Side-chain swaps in a minibinder against a Bacteroidota lipocalin-like protein

The starting design is a helical minibinder of 89 residues that lays its first two helices against the β-strands of its target, a lipocalin-like domain-containing protein from Bacteroidota. All structures and binding effects described here are computed, not measured.

Target sequence: MKIKIILLTLCTTTFLACVRSPQIEETTVALKGTWQLLSATTLDKGKSTVIDFTKGNKRMIKIINDTHFAFLNHDLDTAKNSNDRFDAGGGRYKLAGNEYTEYLDFYKDKNWEGKTFNFKVSIHKDTLIQTGMEKVEAAGVDRVITEKYVRVKENLH

Starting binder sequence: SERLLERLEYIEVEVWALKQGGIVIEEADDAVDLLDEAIDEAEDEASLEAIRELIEALAEIFGEPETPEERRIFRRIERAARRLARRQQ

Predicted starting complex, target first:
């Protein structure tokens, strides 16, 4: 009798504490929206490369809804010659705080499709920074990539 | 404030990227710009300490500057450090 009474009291107190604490801590990055890539920086085997997307010869957008991400990437320098300059993909994602995980469920290159990539993300004003490791051994990729995006504004409000 | 905390988290991610060997002058300039604003806006010791740690991380990345642009960035970092020290007096 005494042990059961003590357990009931402890369980009630624990439930109240859990209900009030965890649900308020969803201060995750406001990642949903459409984002236009400004730059991509890679570090691969000690070599740093910067690709500037603001020059009008390349463009990439990323679209993130409640459950999925998708990207559309177009290299316009030689777009007249081949669909090889168009790149797109997408999949599910998770976001916990600033830890953003992409599951690349859809992509044409089998060495990349089905891989999981972990990034840190943060937003300041309308600028998103996304950075993390990309490792795809079958494609010879082992790099740190950092991407900066600007939010594409919607004129619906 | 929540706005300052958001800015510090963004700077932290940016500094992490620079530390991984992606030294990009434009990103370093951006990080210093945001830190300068954060120094002006900070109202508590925890914020000033977080700012100090970020300035020190940048100083370590640029502590052996090899180019004129890297030396310019290092001088900006040093100036930010002196401004922070004045705020803590």
């Amino acid at each position: 009798m005494k042990i059961k009474i003590i357990l009931l009291t402890l369980c009630t107190t624990t439930f109240l504490a859990c209900v009030r604490s965890p649900q308020i801590e969803e201060t995750t990055v406001a990642l949903k929206g459409t984002w236009q890539l400004l730059s991509a920086t890679t570090l691969d085997k000690g070599k740093s490369t910067v690709i500037d997307f603001t020059k009008g010869n390349k463009r990439m957008i990323k679209i993130i809804n409640d459950t999925h991400f998708a990207f559309l990437n177009h290299d316009l320098d030689t777009a007249k010659n081949s669909n090889d300059r168009f790149d797109a993909g997408g999949g599910r994602y998770k976001l916990a705080g600033n830890e953003y995980t992409e599951y690349l469920d859809f992509y044409k290159d089998k060495n990349w499709e089905g891989k999981t990539f972990n990034f840190k993300v943060s937003i300041h004003k309308d600028t998103l920074i996304q950075t993390g490791m990309e490792k795809v051994e079958a494609a010879g990729v082992d790099r740190v990539i950092t991407e900066k995006y600007v939010r594409v504004k919607e004129n619906l409000h | 404030s929540e706005r300052l905390l958001e800015r510090l988290e963004y700077i932290e991610v940016e500094v992490w990227a620079l530390k991984q060997g992606g030294i990009v002058i434009e990103e370093a300039d951006d990080a210093v710009d945001l830190l300068d604003e954060a120094i002006d806006e900070a109202e508590d010791e925890a914020s000033l300490e977080a700012i100090r740690e970020l300035i020190e991380a940048l100083a370590e990345i640029f502590g052996e500057p090899e180019t004129p642009e890297e030396r310019r960035i290092f001088r900006r970092i040093e100036r930010a450090a002196r401004r922070l020290a004045r705020r803590q007096q």

On binder helix 1, Tyr10 lies against target Ser122, Ile123, His124, Thr127 and Ile129, with Val13 alongside. Binder Trp16, Ala17 and Gln20 extend the interface over target Thr131, Val144 and Thr146. Binder Arg7 and Leu34 both meet target His124, while binder Glu14, Glu27 and Asp30 form salt bridges with target Lys148.

1. Compared with the starting design, the binder carrying p.Val13Ala shows a large loss of predicted affinity. Val13 rests against target Ser122 and Ile129, whereas the alanine variant cannot be placed reliably. Removing two methyl groups probably leaves a gap in the interface.

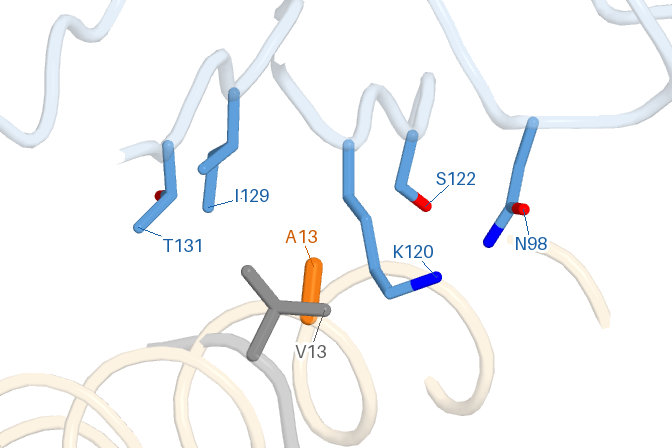
The p.Val13Ala site near target Ser122, Ile129 and Thr131, with the old side chain gray, the new one orange and target residues blue. These views use one predicted model apiece and draw its polar contacts as dashes; the discussion ignores those that don't recur across predictions.

2. Should the binder carry p.Gly21Phe, its affinity is expected to fall. Gly21, on helix 1, only grazes target Leu43 and Ser48, and with phenylalanine no dependable binding mode emerges. The ring may be too bulky for the space.

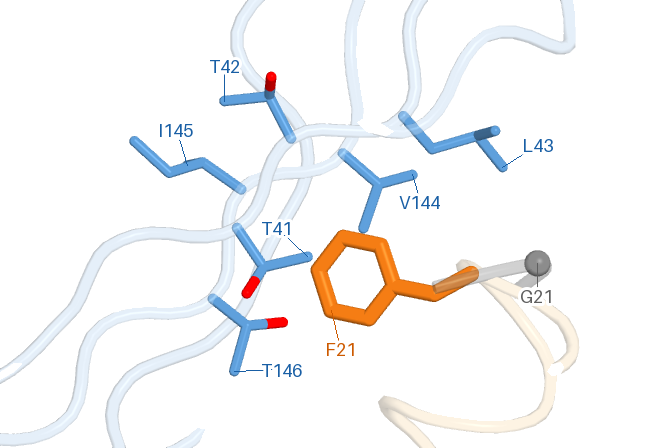
The p.Gly21Phe variant laid onto the earlier pose, near target Thr41, Leu43 and Val144.

3. The predicted effect of p.Tyr10Gln on binding is a large reduction. Tyr10 covers the target patch around His124 and Ile129 and makes a backbone hydrogen bond to Ser122; with glutamine, the binder's placement becomes uncertain. A flexible polar chain likely cannot replace the broad face of the ring.

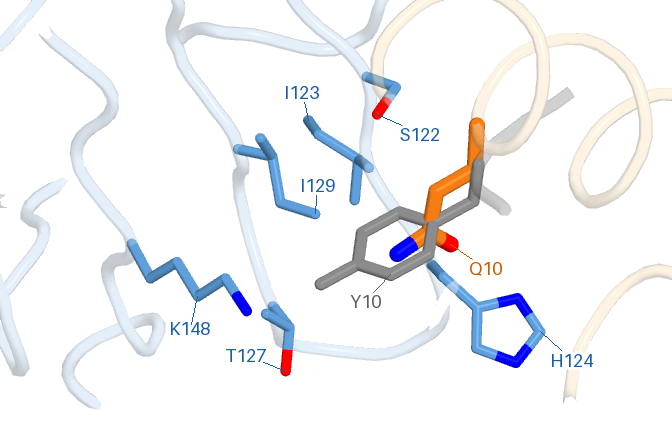
The p.Tyr10Gln site with target Ser122, His124 and Ile129.

4. Carrying p.Tyr10Gln/p.Glu27Gln, the modelled complex appears far less stable than the running best. Besides losing the ring, the binder gives up the helix 2 charge that pairs Glu27 with target Lys148, and it finds no clear pose. The tyrosine swap is very damaging alone, so the cost of neutralizing Glu27 remains unknown.

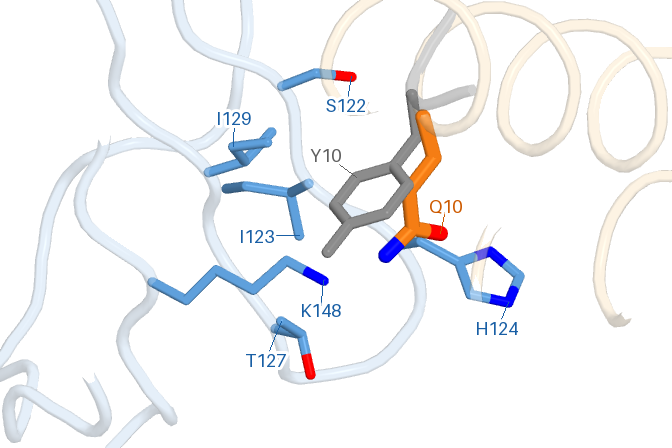
The p.Tyr10Gln site, with the variant laid onto the earlier pose, near target His124, Ile129 and Lys148.

5. Predicted binding after p.Glu9Asn/p.Ala50Arg is better than that of the running best. Binder residue 9 only brushes target Ser122 before and after, and residue 50, on helix 3, makes no lasting contact. The pose shifts and the binder becomes less negative, but the contacts do not explain the gain, and neither swap can be credited alone. Both are carried forward.

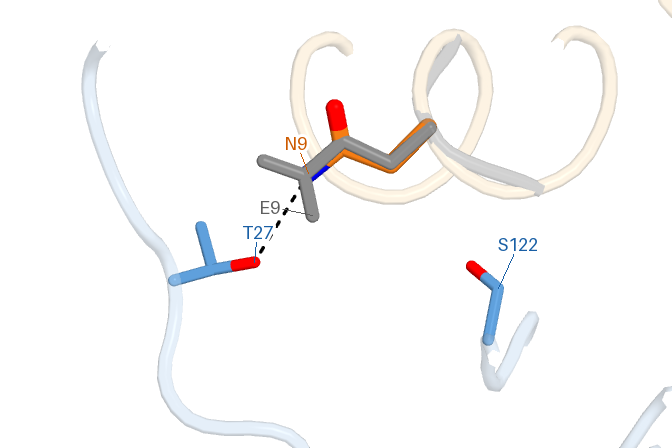
The p.Glu9Asn site, with the old binder laid onto the new pose, near target Thr27 and Ser122.

6. Relative to the new running best, the binder carrying p.Tyr10Gln/p.Gly63Tyr shows a steep drop in computed affinity. Gly63 sits in a binder loop without steady target contact, and the variant has no trustworthy placement. Loss of the Tyr10 ring is again the likely cause.

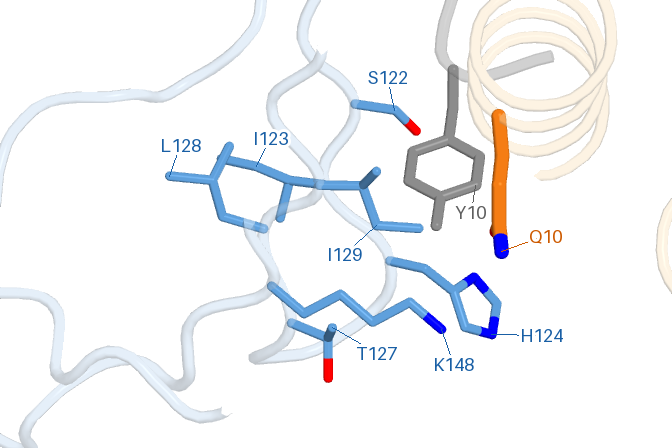
The p.Tyr10Gln site with target Ile123, Thr127 and Ile129.

7. Should the binder carry p.Tyr10Phe, its affinity is predicted to decline. Phenylalanine keeps the same packing partners and the backbone hydrogen bond to target Ser122, although the pose shifts. The penalty is milder than with glutamine, suggesting that the ring does much of the work and the hydroxyl adds something the contacts do not reveal.

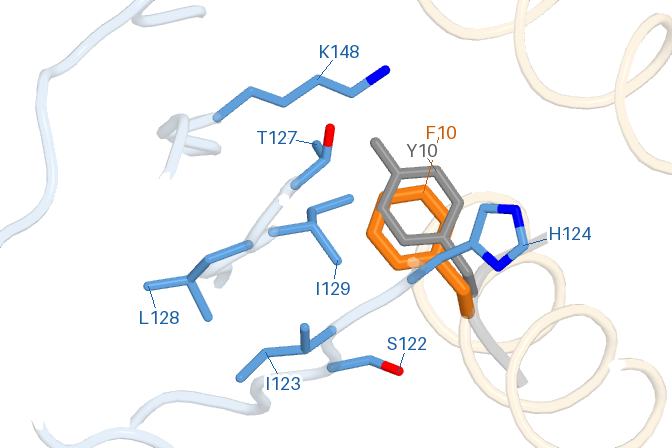
The p.Tyr10Phe site with target Ser122, His124 and Thr127.

8. The computed effect of p.Arg7Asp, judged against the running best, is weaker binding. Arg7, on helix 1, lies against target His124, while aspartate hydrogen-bonds to it in a shifted pose. The new bond apparently does not repay the lost packing of the longer chain.

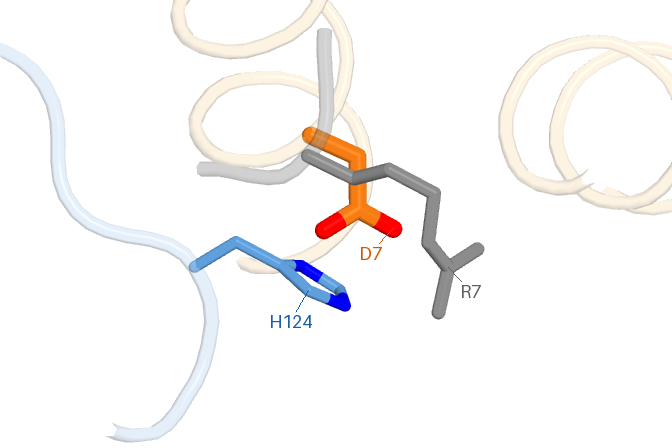
The p.Arg7Asp site with target His124.

9. With p.Glu45Leu, the predicted complex appears less stable than the running best. Neither residue at this helix 3 position holds a contact with the target. The pose moves, but no direct interaction accounts for the loss.

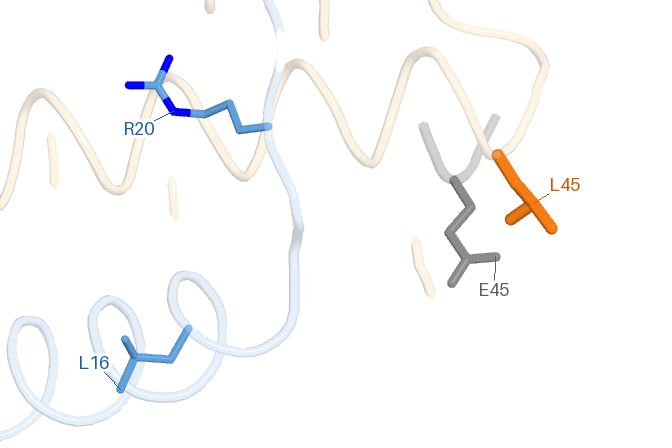
The p.Glu45Leu site with target Leu16 and Arg20.

10. Modelled binding after p.Phe74Leu is better than that of the running best. Position 74, on helix 4, has no persistent target contact in either form, but binder loop residue Val24 now settles against target Val50. The smaller side chain may act indirectly, by adjusting how the binder's helices pack. The swap is kept.

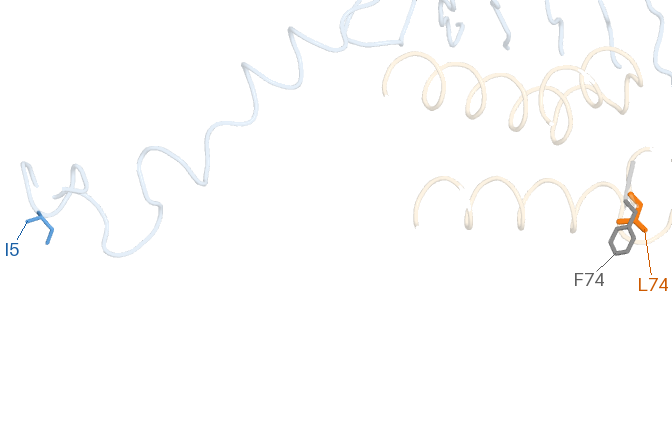
The p.Phe74Leu site with target Ile5.

11. In comparison to the running best, the binder carrying p.Ile23Leu loses predicted affinity. Ile23, in a binder loop, skims target Ser48. Leucine does not, and the neighbouring Val24 loses its contact with target Val50. The β-branched isoleucine may help hold this loop in position.

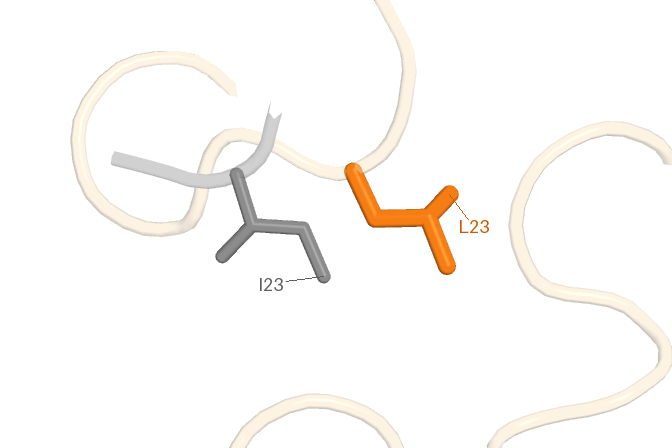
The p.Ile23Leu site, with no target residue close enough to draw.

12. Should the binder carry p.Leu34Val, its affinity is expected to fall sharply. Valine on helix 2 still touches target His124, and binder Glu37 gains a hydrogen bond to that histidine and a salt bridge with target Lys125. However, binder Tyr10, Ala17 and Val24 lose contact with target Thr127, Thr146 and Val50, respectively. The shorter side chain may draw this part of the helix inward at the expense of packing elsewhere.

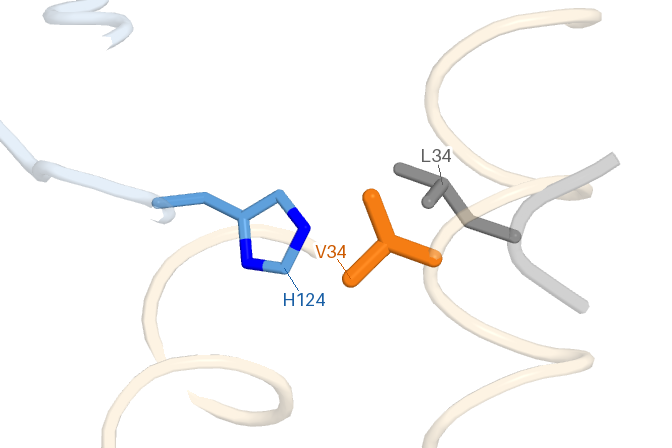
The p.Leu34Val site with target His124.

13. The predicted effect of p.Arg7Leu on binding is an improvement. Leucine, like arginine, rests against target His124. Together with the aspartate result, this suggests that the histidine ring is best met here by uncharged, nonpolar surface. The swap joins the running best.

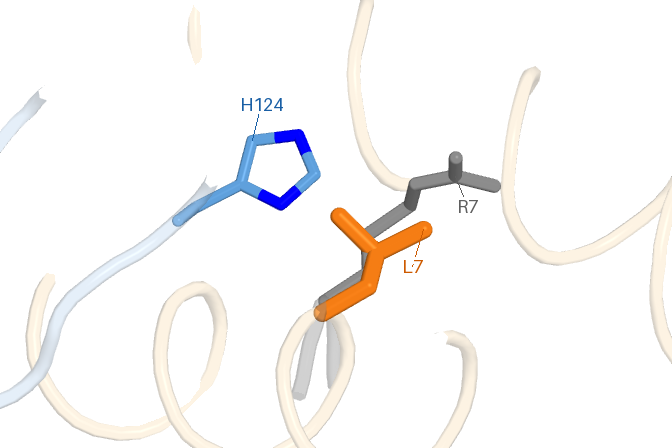
The p.Arg7Leu site with target His124.

14. Carrying p.Ala57Glu, the computed complex appears less stable than the running best. Position 57, on helix 3, engages the target in neither form. Binder Gln20 gains contact with target Val144, but binder Glu27 loses its packing and salt bridge with target Lys148, which may be the greater change.

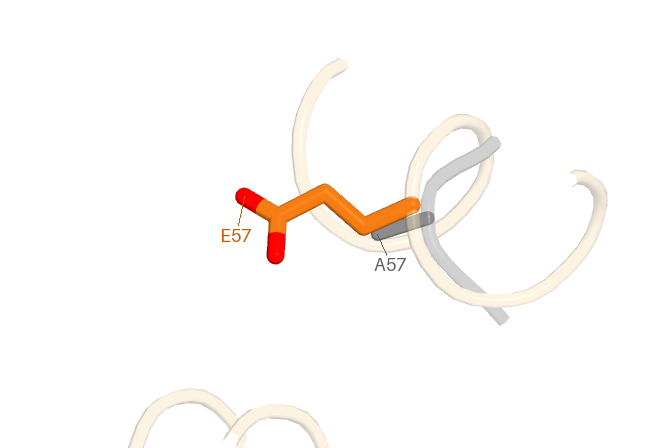
The p.Ala57Glu site, with no target residue near enough to show.

15. Predicted binding after p.Val13Ser/p.Gly21Leu is worse than that of the running best. Ser13 trades packing against target Ser122 and Ile129 for a hydrogen bond to Ser122, while Leu21 reaches target Thr41, Thr42 and Val144. In the shifted pose, binder Gln20 also meets Val144, and the backbone hydrogen bond to Ser122 passes from binder Tyr10 to Asn9. Losing the valine is a plausible cause, given trial 1, but the two swaps cannot be separated.

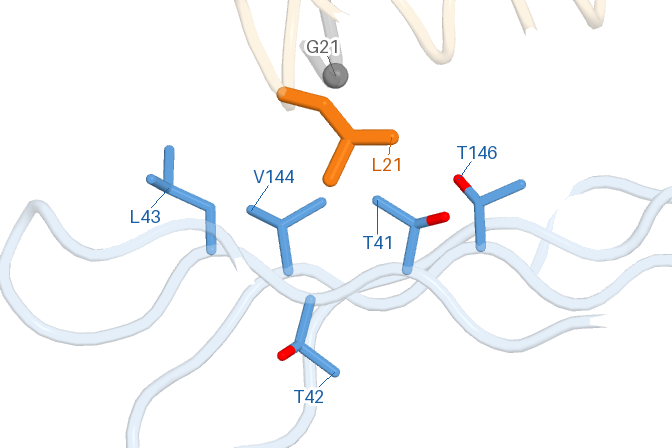
The p.Gly21Leu site with target Thr41, Thr42 and Val144.

The best design overall is that of trial 13, which carries p.Arg7Leu/p.Glu9Asn/p.Ala50Arg/p.Phe74Leu. It is predicted to bind far better than the start, with a confidently modelled interface.

Final binder sequence: SERLLELLNYIEVEVWALKQGGIVIEEADDAVDLLDEAIDEAEDEASLERIRELIEALAEIFGEPETPEERRILRRIERAARRLARRQQ

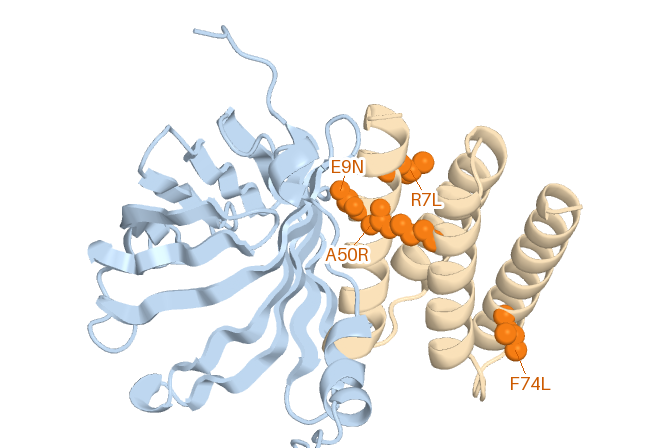
The final complex, with the target pale blue, the binder pale orange and side chains that differ from the start as orange spheres.

The predictions favor a binder that covers the target strands around Ser122, His124 and Ile129 with close-fitting, largely nonpolar side chains: tyrosine at position 10, valine at 13, and leucines at 7 and 34. The favored design also keeps acidic Glu14, Glu27 and Asp30 around target Lys148, glycine at 21, and Ile23 beside the contact between Val24 and target Val50. Leu74 and the Asn9/Arg50 pair appear to help indirectly. The predictions disfavor shortening the main packing residues, trading their packing for hydrogen bonds, placing a large ring at 21, and introducing leucine at 45 or glutamate at 57.